# Mutating a nanobody against a CsbD-like protein

The target is the CsbD-like domain-containing protein from Guyparkeria.

Target sequence: MKWDHIAGNWRNFIGHAEEYWGRITGDEFAVIEGKKDELIGKIQRRYGVSEKEAREQVREFQRKMKEELGPGGLPKD

Starting nanobody, numbered sequentially along the chain: DVQLVESGGGLVQAGGSLGLSCAASGTISSKSEMGWYRQAPGKQREMVATSLPGGSTIYADSAKGRFTISRDNAKNTVYLQMNSLKPEDTAVYYCNYVAKRGSSDYADYWGQGTQVTVSS

In silico complex, binder last:
Amino acid sequence: MKWDHIAGNWRNFIGHAEEYWGRITGDEFAVIEGKKDELIGKIQRRYGVSEKEAREQVREFQRKMKEELGPGGLPKD
Amino acid sequence: DVQLVESGGGLVQAGGSLGLSCAASGTISSKSEMGWYRQAPGKQREMVATSLPGGSTIYADSAKGRFTISRDNAKNTVYLQMNSLKPEDTAVYYCNYVAKRGSSDYADYWGQGTQVTVSS
């Protein structure tokens, strides 16, 4: 799933994102507003990982969303 | 209310291997974040490995290539296989469970810790 699709529908994805990264709250995701670099920075700080690892986790999230919802899907629950 | 029970710690020679396990009980979700942290004397507690609910894993740089986290969701148990152990891996290892508290907070649950000592 492309990031532009997630970012354009960020409110629909917050629930999946907060289940995916347990150390980032729903309110923090709301402040991020689908900004990829902000999410990467938050992952780095909360998990103590490099930017490279944080970017890989975001790519893995995109892949999981494609698997669960299809390439243009939206969370329904 | 989450309870965590670690096991598997002990004394091992440098270059050796050791497996840790942690069983979670209480008000728990099989789709929760769990992980392993460690604290050596005089140092801050640091992340070693994290198992994300979707099956993805995160490793500290010091653990990559040597440690493997795995999970049995049916038993709510997380494992840490540690290979090629070094004296600097000596620490108390803590199991961690992360619970969401609404949209504004989360809570960490910790086990009592298990000592891992790696001798030269």
């Amino acid at each position: 799933m492309k990031w532009d699709h997630i970012a354009g529908n960020w409110r629909n994805f917050i629930g999946h994102a907060e289940e995916y990264w347990g150390r980032i709250t729903g309110d923090e995701f709301a402040v991020i507003e689908g900004k990829k670099d902000e999410l990467i920075g938050k992952i780095q700080r909360r998990y103590g990982v490099s930017e490279k690892e944080a970017r890989e986790q975001v790519r893995e999230f995109q892949r999981k969303m494609k698997e669960e919802l299809g390439p243009g899907g939206l969370p329904k629950d | 209310d989450v309870q965590l029970v670690e096991s598997g710690g002990g004394l091992v020679q440098a270059g050796g291997s050791l497996g840790l396990s942690c069983a979670a009980s209480g008000t728990i979700s099989s789709k929760s974040e769990m992980g392993w942290y460690r604290q050596a004397p005089g140092k801050q507690r640091e992340m070693v490995a994290t198992s994300l609910p979707g099956g993805s894993t995160i490793y500290a740089d010091s653990a990559k290539g040597r440690f493997t986290i795995s999970r049995d969701n049916a038993k709510n148990t997380v494992y840490l296989q540690m290979n090629s152990l070094k004296p600097e891996d000596t620490a108390v290892y803590y199991c961690n469970y992360v619970a969401k508290r609404g949209s504004s907070d989360y809570a960490d649950y910790w086990g009592q810790g298990t000592q891992v000592t790696v001798s030269s």

Structures and outcomes alike are computed, not measured, with each mutation's effect inferred from how a model rates the interface.

## Round 1: Y106L

Y106L, in the binder's CDR3, is predicted to be very helpful and gives the new working design. Tyrosine rests against target R23, whereas leucine reaches both R23 and T25, suggesting that a compact, branched side chain fits this patch better. CDR2 adjusts too: binder L52 gains target W21 and Y47, while binder G54 and S56 lose their hydrogen bonds to the target.

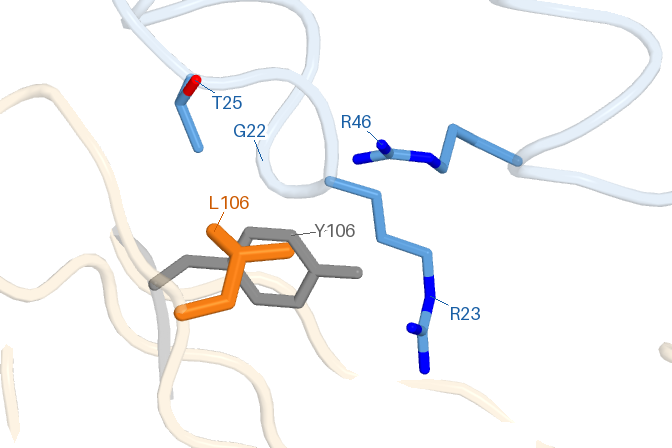
Y106L beside target G22, R23, T25 and R46, with the old side chain gray, the new one orange and target residues blue. Each close-up shows one of several predicted models, with close polar atoms joined by dashes; the description keeps to bonds found in a majority of the models.

## Round 2: N96L

With N96L in CDR3, predicted affinity is lower than for the working design. The asparagine amide hydrogen-bonds to target R23. Leucine is similar in size but has no polar group and only grazes the arginine, so the cost probably comes from removing a partner for that charged side chain.

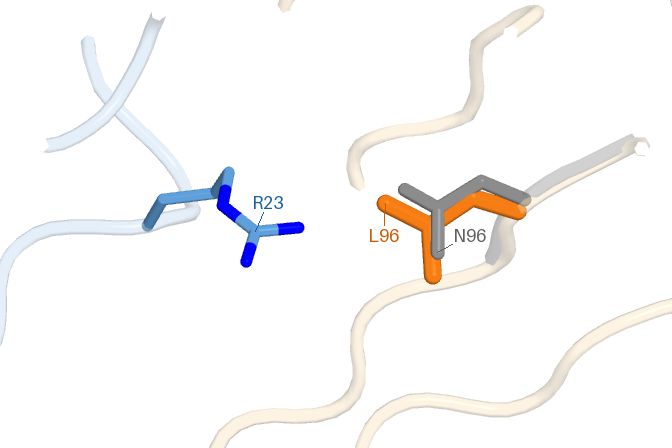
N96L next to target R23.

## Round 3: I58S/S104L

Pairing I58S in CDR2 with S104L in CDR3 is predicted to be very harmful. Binder I58 lies against target Y47, E53 and Q57, while serine offers only a hydrogen bond to Q57. Leucine at 104 turns a glancing contact with target D27 into a closer one. Lost nonpolar packing and a greasy group beside a carboxylate are both plausible costs.

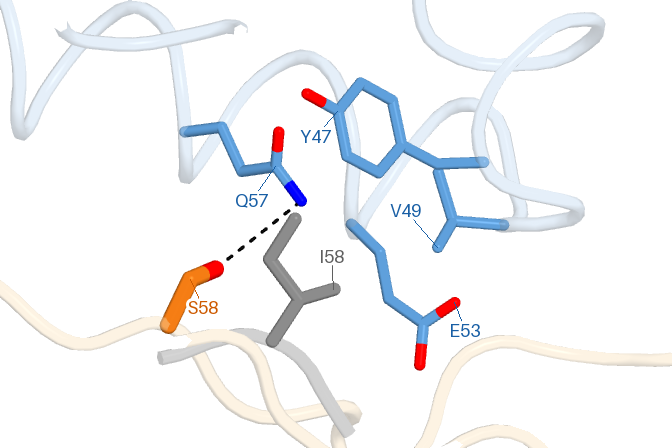
I58S among target Y47, V49, E53 and Q57.

## Round 4: K31D/L52I

K31D/L52I, spanning CDR1 and CDR2, lowers predicted affinity. Binder K31 forms a salt bridge with target E19, which aspartate cannot replace. Binder L52 touches the target's aromatic Y20, W21 and Y47, but isoleucine, branching nearer the backbone, keeps only Y20. Either loss could account for the result.

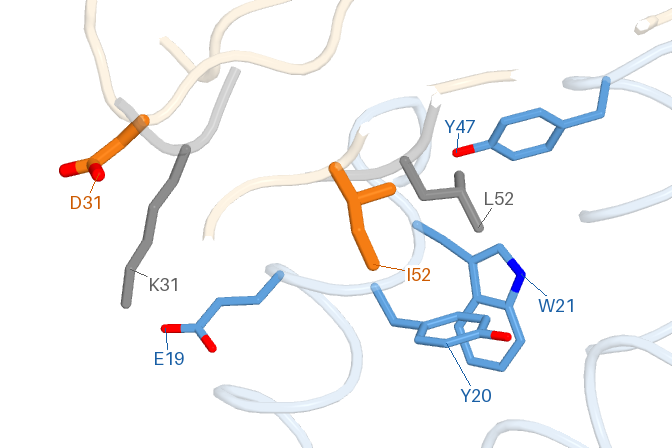
K31D and L52I with target E19, Y20, W21 and Y47.

## Round 5: P53K/S56T

Predicted affinity is much lower with the CDR2 pair P53K/S56T. Proline sits against target E19, and lysine finds no stable partner despite its complementary charge. Threonine preserves the serine's contact with target Y20. Elsewhere, binder L52 loses target W21 and binder D61 approaches the similarly charged target E53, so the pair may disturb how the whole loop sits.

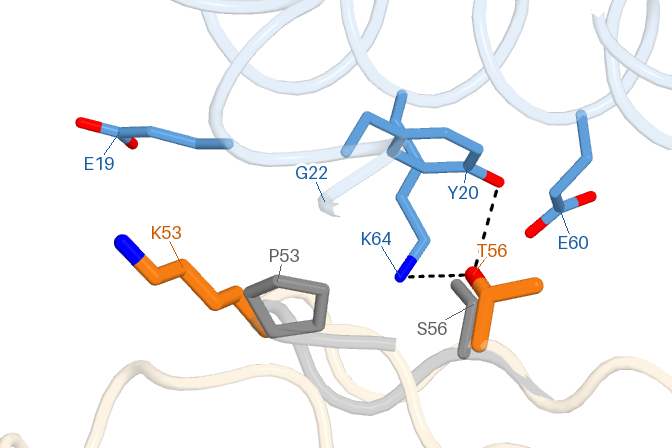
P53K and S56T near target E19, Y20, G22, E60 and K64.

## Round 6: L52F/K100Y

L52F in CDR2 together with K100Y in CDR3 is predicted to be very harmful. In the working design, L52 meets target Y20, W21 and Y47, and K100 hydrogen-bonds to the target backbone at E18, W21 and I24. The variant cannot be placed reliably, so its contacts are unknown. Crowding at 52 or loss of the lysine's amino group could be responsible.

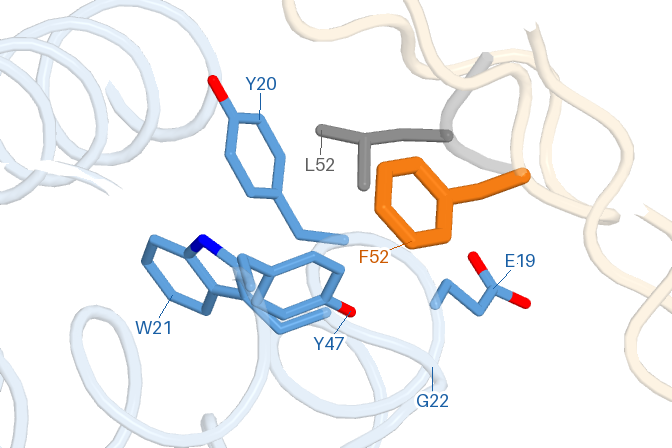
L52F with target E19, Y20, W21, G22 and Y47.

## Round 7: P53S/A99Y

Combining P53S in CDR2 with A99Y in CDR3 gives much lower predicted affinity. Serine exchanges the proline's packing against target E19 for a hydrogen bond to its backbone, and neither residue at 99 steadily engages the target. Packing is also lost between binder E33 and target G22, and between binder L52 and target W21. A looser CDR2 or an indirect effect of the bulky tyrosine may be the cause.

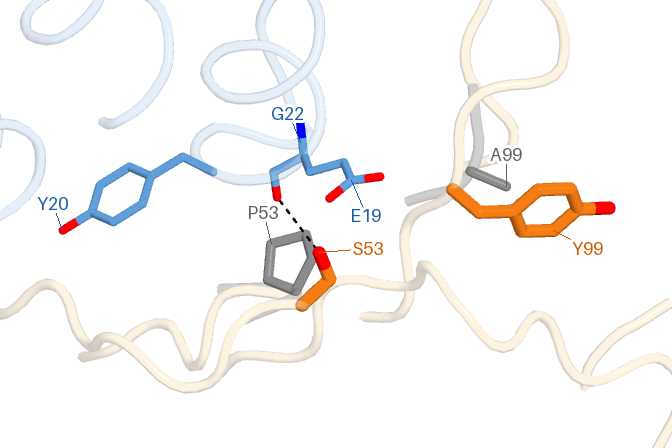
P53S and A99Y, shown with target E19, Y20 and G22.

## Round 8: I58Q/K100F

I58Q/K100F, in CDR2 and CDR3, is predicted to do substantial harm. It replaces the isoleucine that covers target Y47, E53 and Q57 with a polar residue, and the backbone-binding lysine with a ring that cannot donate hydrogen bonds. No dependable binding geometry emerges. The echo of round 6 points toward K100, although neither round isolates it.

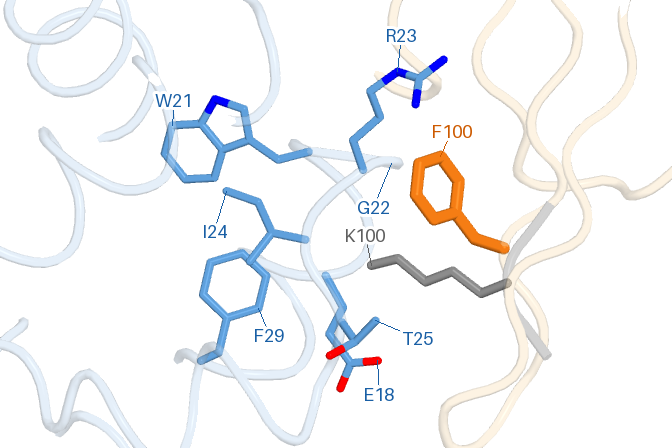
K100F laid onto the working design's pose, near target E18, W21, G22 and I24.

## Round 9: L52Y

On its own, L52Y in CDR2 lowers predicted affinity. Tyrosine leaves the leucine's site among target Y20, W21 and Y47 and lies against E19 instead. Binder I58 also shifts from target Y47 and E53 toward Y20. The rigid ring seems not to fit where leucine does.

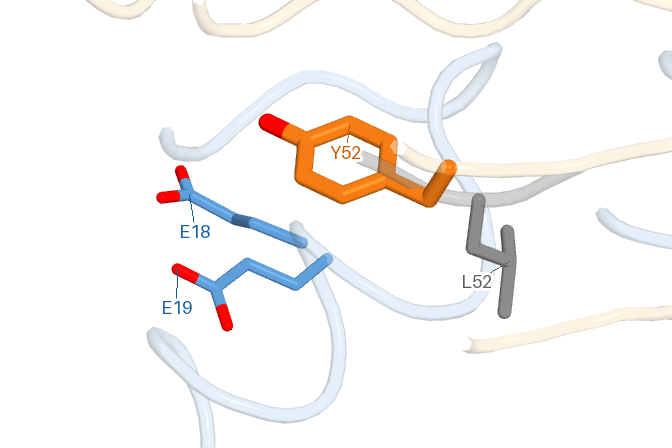
L52Y beside target E18 and E19, with the old binder laid onto the new pose.

## Round 10: S56G

S56G in CDR2 is predicted to be helpful and joins Y106L in the working design. Serine touches target Y20, while glycine makes no lasting contact, so the contacts do not explain the gain. Glycine's wider range of backbone angles may ease the turn in this loop.

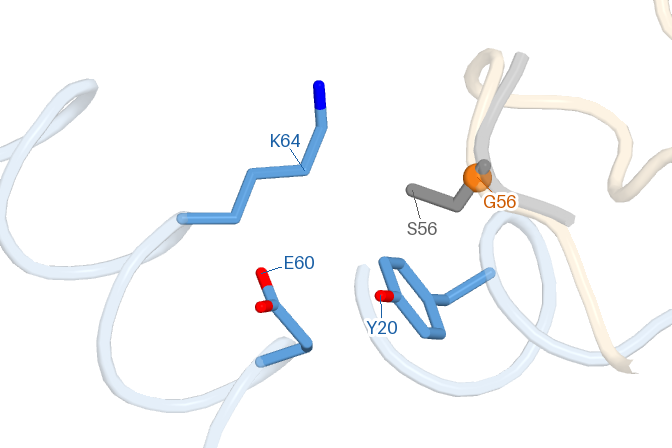
S56G near target Y20, E60 and K64.

## Round 11: G54A

The CDR2 mutation G54A is predicted to be harmless, with no clear benefit, and is not kept. Glycine just brushes target E19 and K64, whereas alanine settles against target Y20 and K64. There appears to be room for a methyl group but little reward for it.

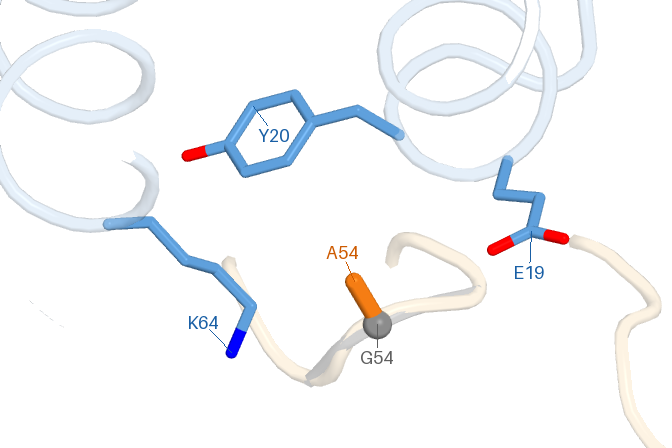
G54A with target E19, Y20 and K64.

## Round 12: S104P

Predicted affinity falls with S104P in CDR3. Both residues only skim target T25 and D27, but neighboring binder S103 loses its backbone hydrogen bonds to target G26 and D27. Proline's restricted geometry probably pulls the loop out of the shape this pairing needs.

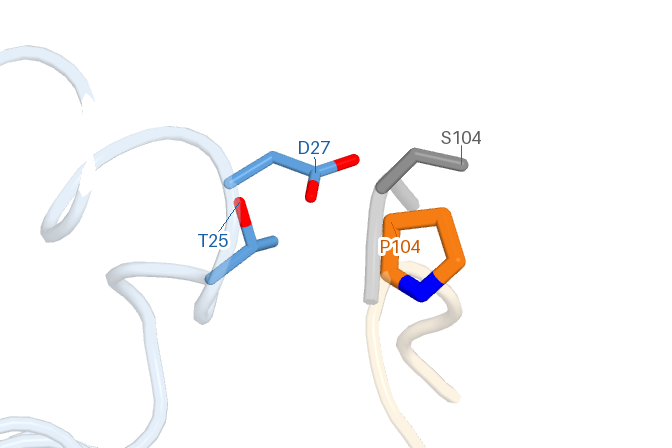
S104P beside target T25 and D27.

## Round 13: L52R/I58V

L52R/I58V in CDR2 raises predicted affinity, and both mutations enter the working design. Arginine gives up target W21 but still lies along Y20 and Y47, adding hydrogen bonds to the Y20 backbone and to Q57. Valine keeps target Q57 and trades Y47 and E53 for Y20. In the framework, binder M47 gains backbone hydrogen bonds with target Y47 and G48.

Arginine's flexible stem may stand in for leucine while its tip reaches polar partners, perhaps using space freed by valine. Neither mutation can be credited alone.

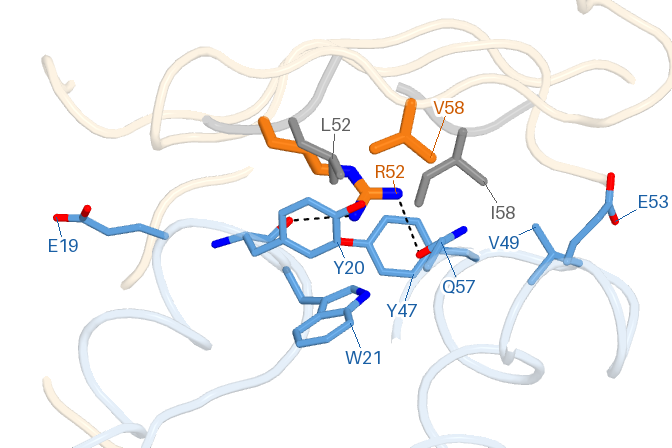
L52R and I58V among target Y20, W21, Y47, E53 and Q57.

## Round 14: R52I/S104D

R52I in CDR2 with S104D in CDR3 is predicted to be very harmful. Isoleucine touches only target E19, giving up the arginine's hydrogen bonds and its packing with target Y20 and Y47. Aspartate at 104 brings a negative charge against target D27. Lost contacts and charge repulsion may both contribute.

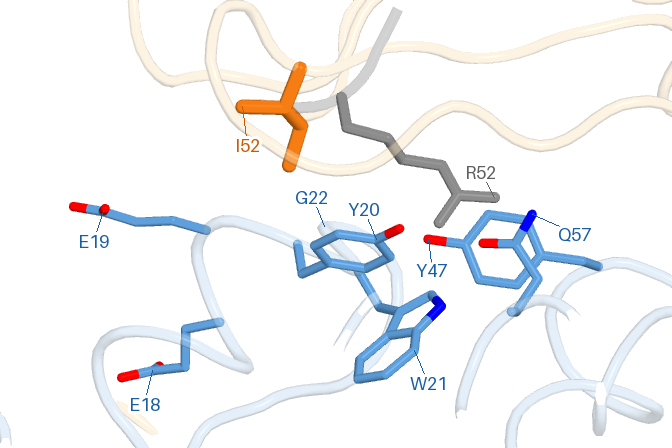
R52I with target E19, Y20, W21, Y47 and Q57.

## Round 15: K100F/D105I

The CDR3 pair K100F/D105I makes predicted affinity much lower. Binder K100 has a salt bridge to target E18 and hydrogen bonds to the E18 and I24 backbone, while binder D105 hardly reaches target T25. The variant's placement is too uncertain to read contacts from. Losing lysine is the likelier cause, though again it comes with a second mutation.

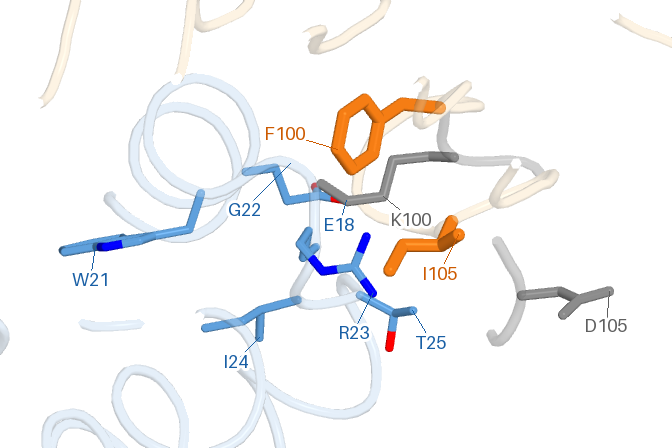
K100F and D105I laid onto the working design's pose, near target E18, G22, I24 and T25.

## Round 16: P53L/S103G

P53L/S103G, in CDR2 and CDR3, is predicted to be harmful. Leucine keeps the proline's contact with target E19 and adds a backbone hydrogen bond there, but loses G22. Glycine gives up all of the serine's hydrogen bonds to target G26 and D27, including those made through the backbone. Added flexibility in either loop may be to blame.

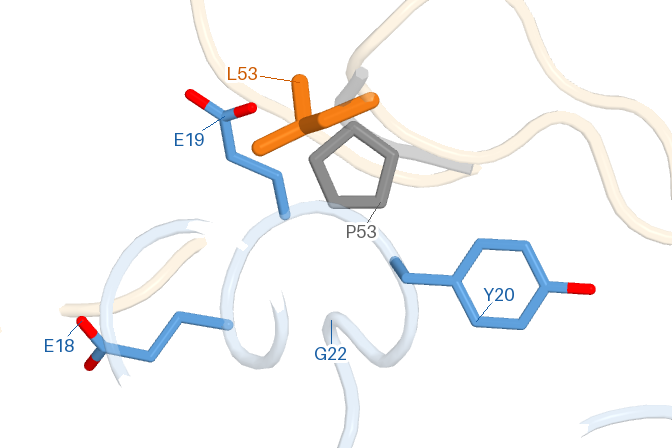
P53L beside target E18, E19, Y20 and G22.

## Round 17: V58Q/L106D

With V58Q in CDR2 and L106D in CDR3, predicted affinity drops sharply. Glutamine stays against target Q57 but replaces packing with a hydrogen bond at Y20, and binder R52 loses target Y47 and Q57. Aspartate keeps target T25 but loses R23, forming no salt bridge despite the opposite charge. Nonpolar surface seems to matter at one or both positions.

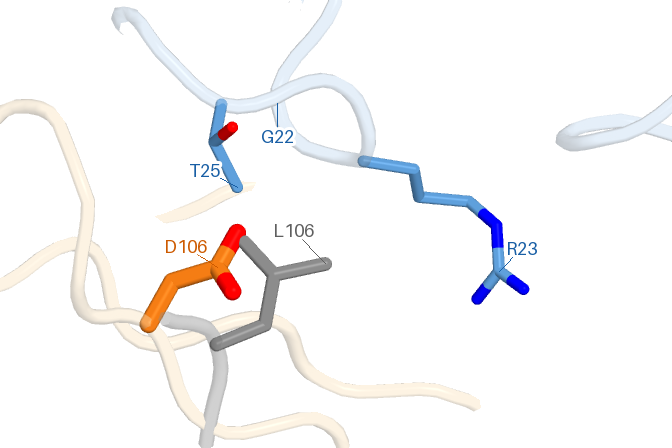
L106D near target G22, R23 and T25.

## The final design

The best design is the working design from round 13, which carries L52R/S56G/I58V/Y106L. Its predicted affinity is much higher than that of the starting nanobody, and its interface is modelled with confidence.

Final sequence: DVQLVESGGGLVQAGGSLGLSCAASGTISSKSEMGWYRQAPGKQREMVATSRPGGGTVYADSAKGRFTISRDNAKNTVYLQMNSLKPEDTAVYYCNYVAKRGSSDLADYWGQGTQVTVSS

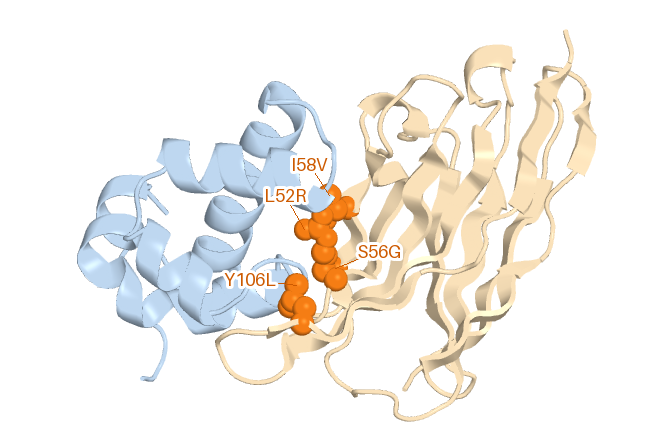
The whole final complex, with the target pale blue, the binder pale orange and the side chains changed by L52R/S56G/I58V/Y106L as orange spheres.

## What this target wants from a binder

The predictions favor a binder that hydrogen-bonds to the target backbone between E18 and D27 while covering target Y20 and Y47. In CDR3, that means lysine at 100 and serine at 103. Around target R23, the binder does better with a polar asparagine at 96 and a compact, nonpolar leucine at 106, each supported by a single mutation. Binder D108 pairs with target R23, and binder E33 hydrogen-bonds to target G22 and Y47, though neither is varied. Binder K31 supplies a positive partner for target E19.

In CDR2, the favored combination is arginine at 52 with a small nonpolar valine at 58, plus proline at 53 and glycine at 56. Position 54 accepts glycine or alanine.

The predictions disfavor tyrosine at binder position 52, leucine at 96 and proline at 104. On the weaker evidence of paired mutations, they also argue against aromatics at 100, isoleucine or phenylalanine at 52, polar residues at 58, aspartate at 31, 104 or 106, and replacing P53 or S103.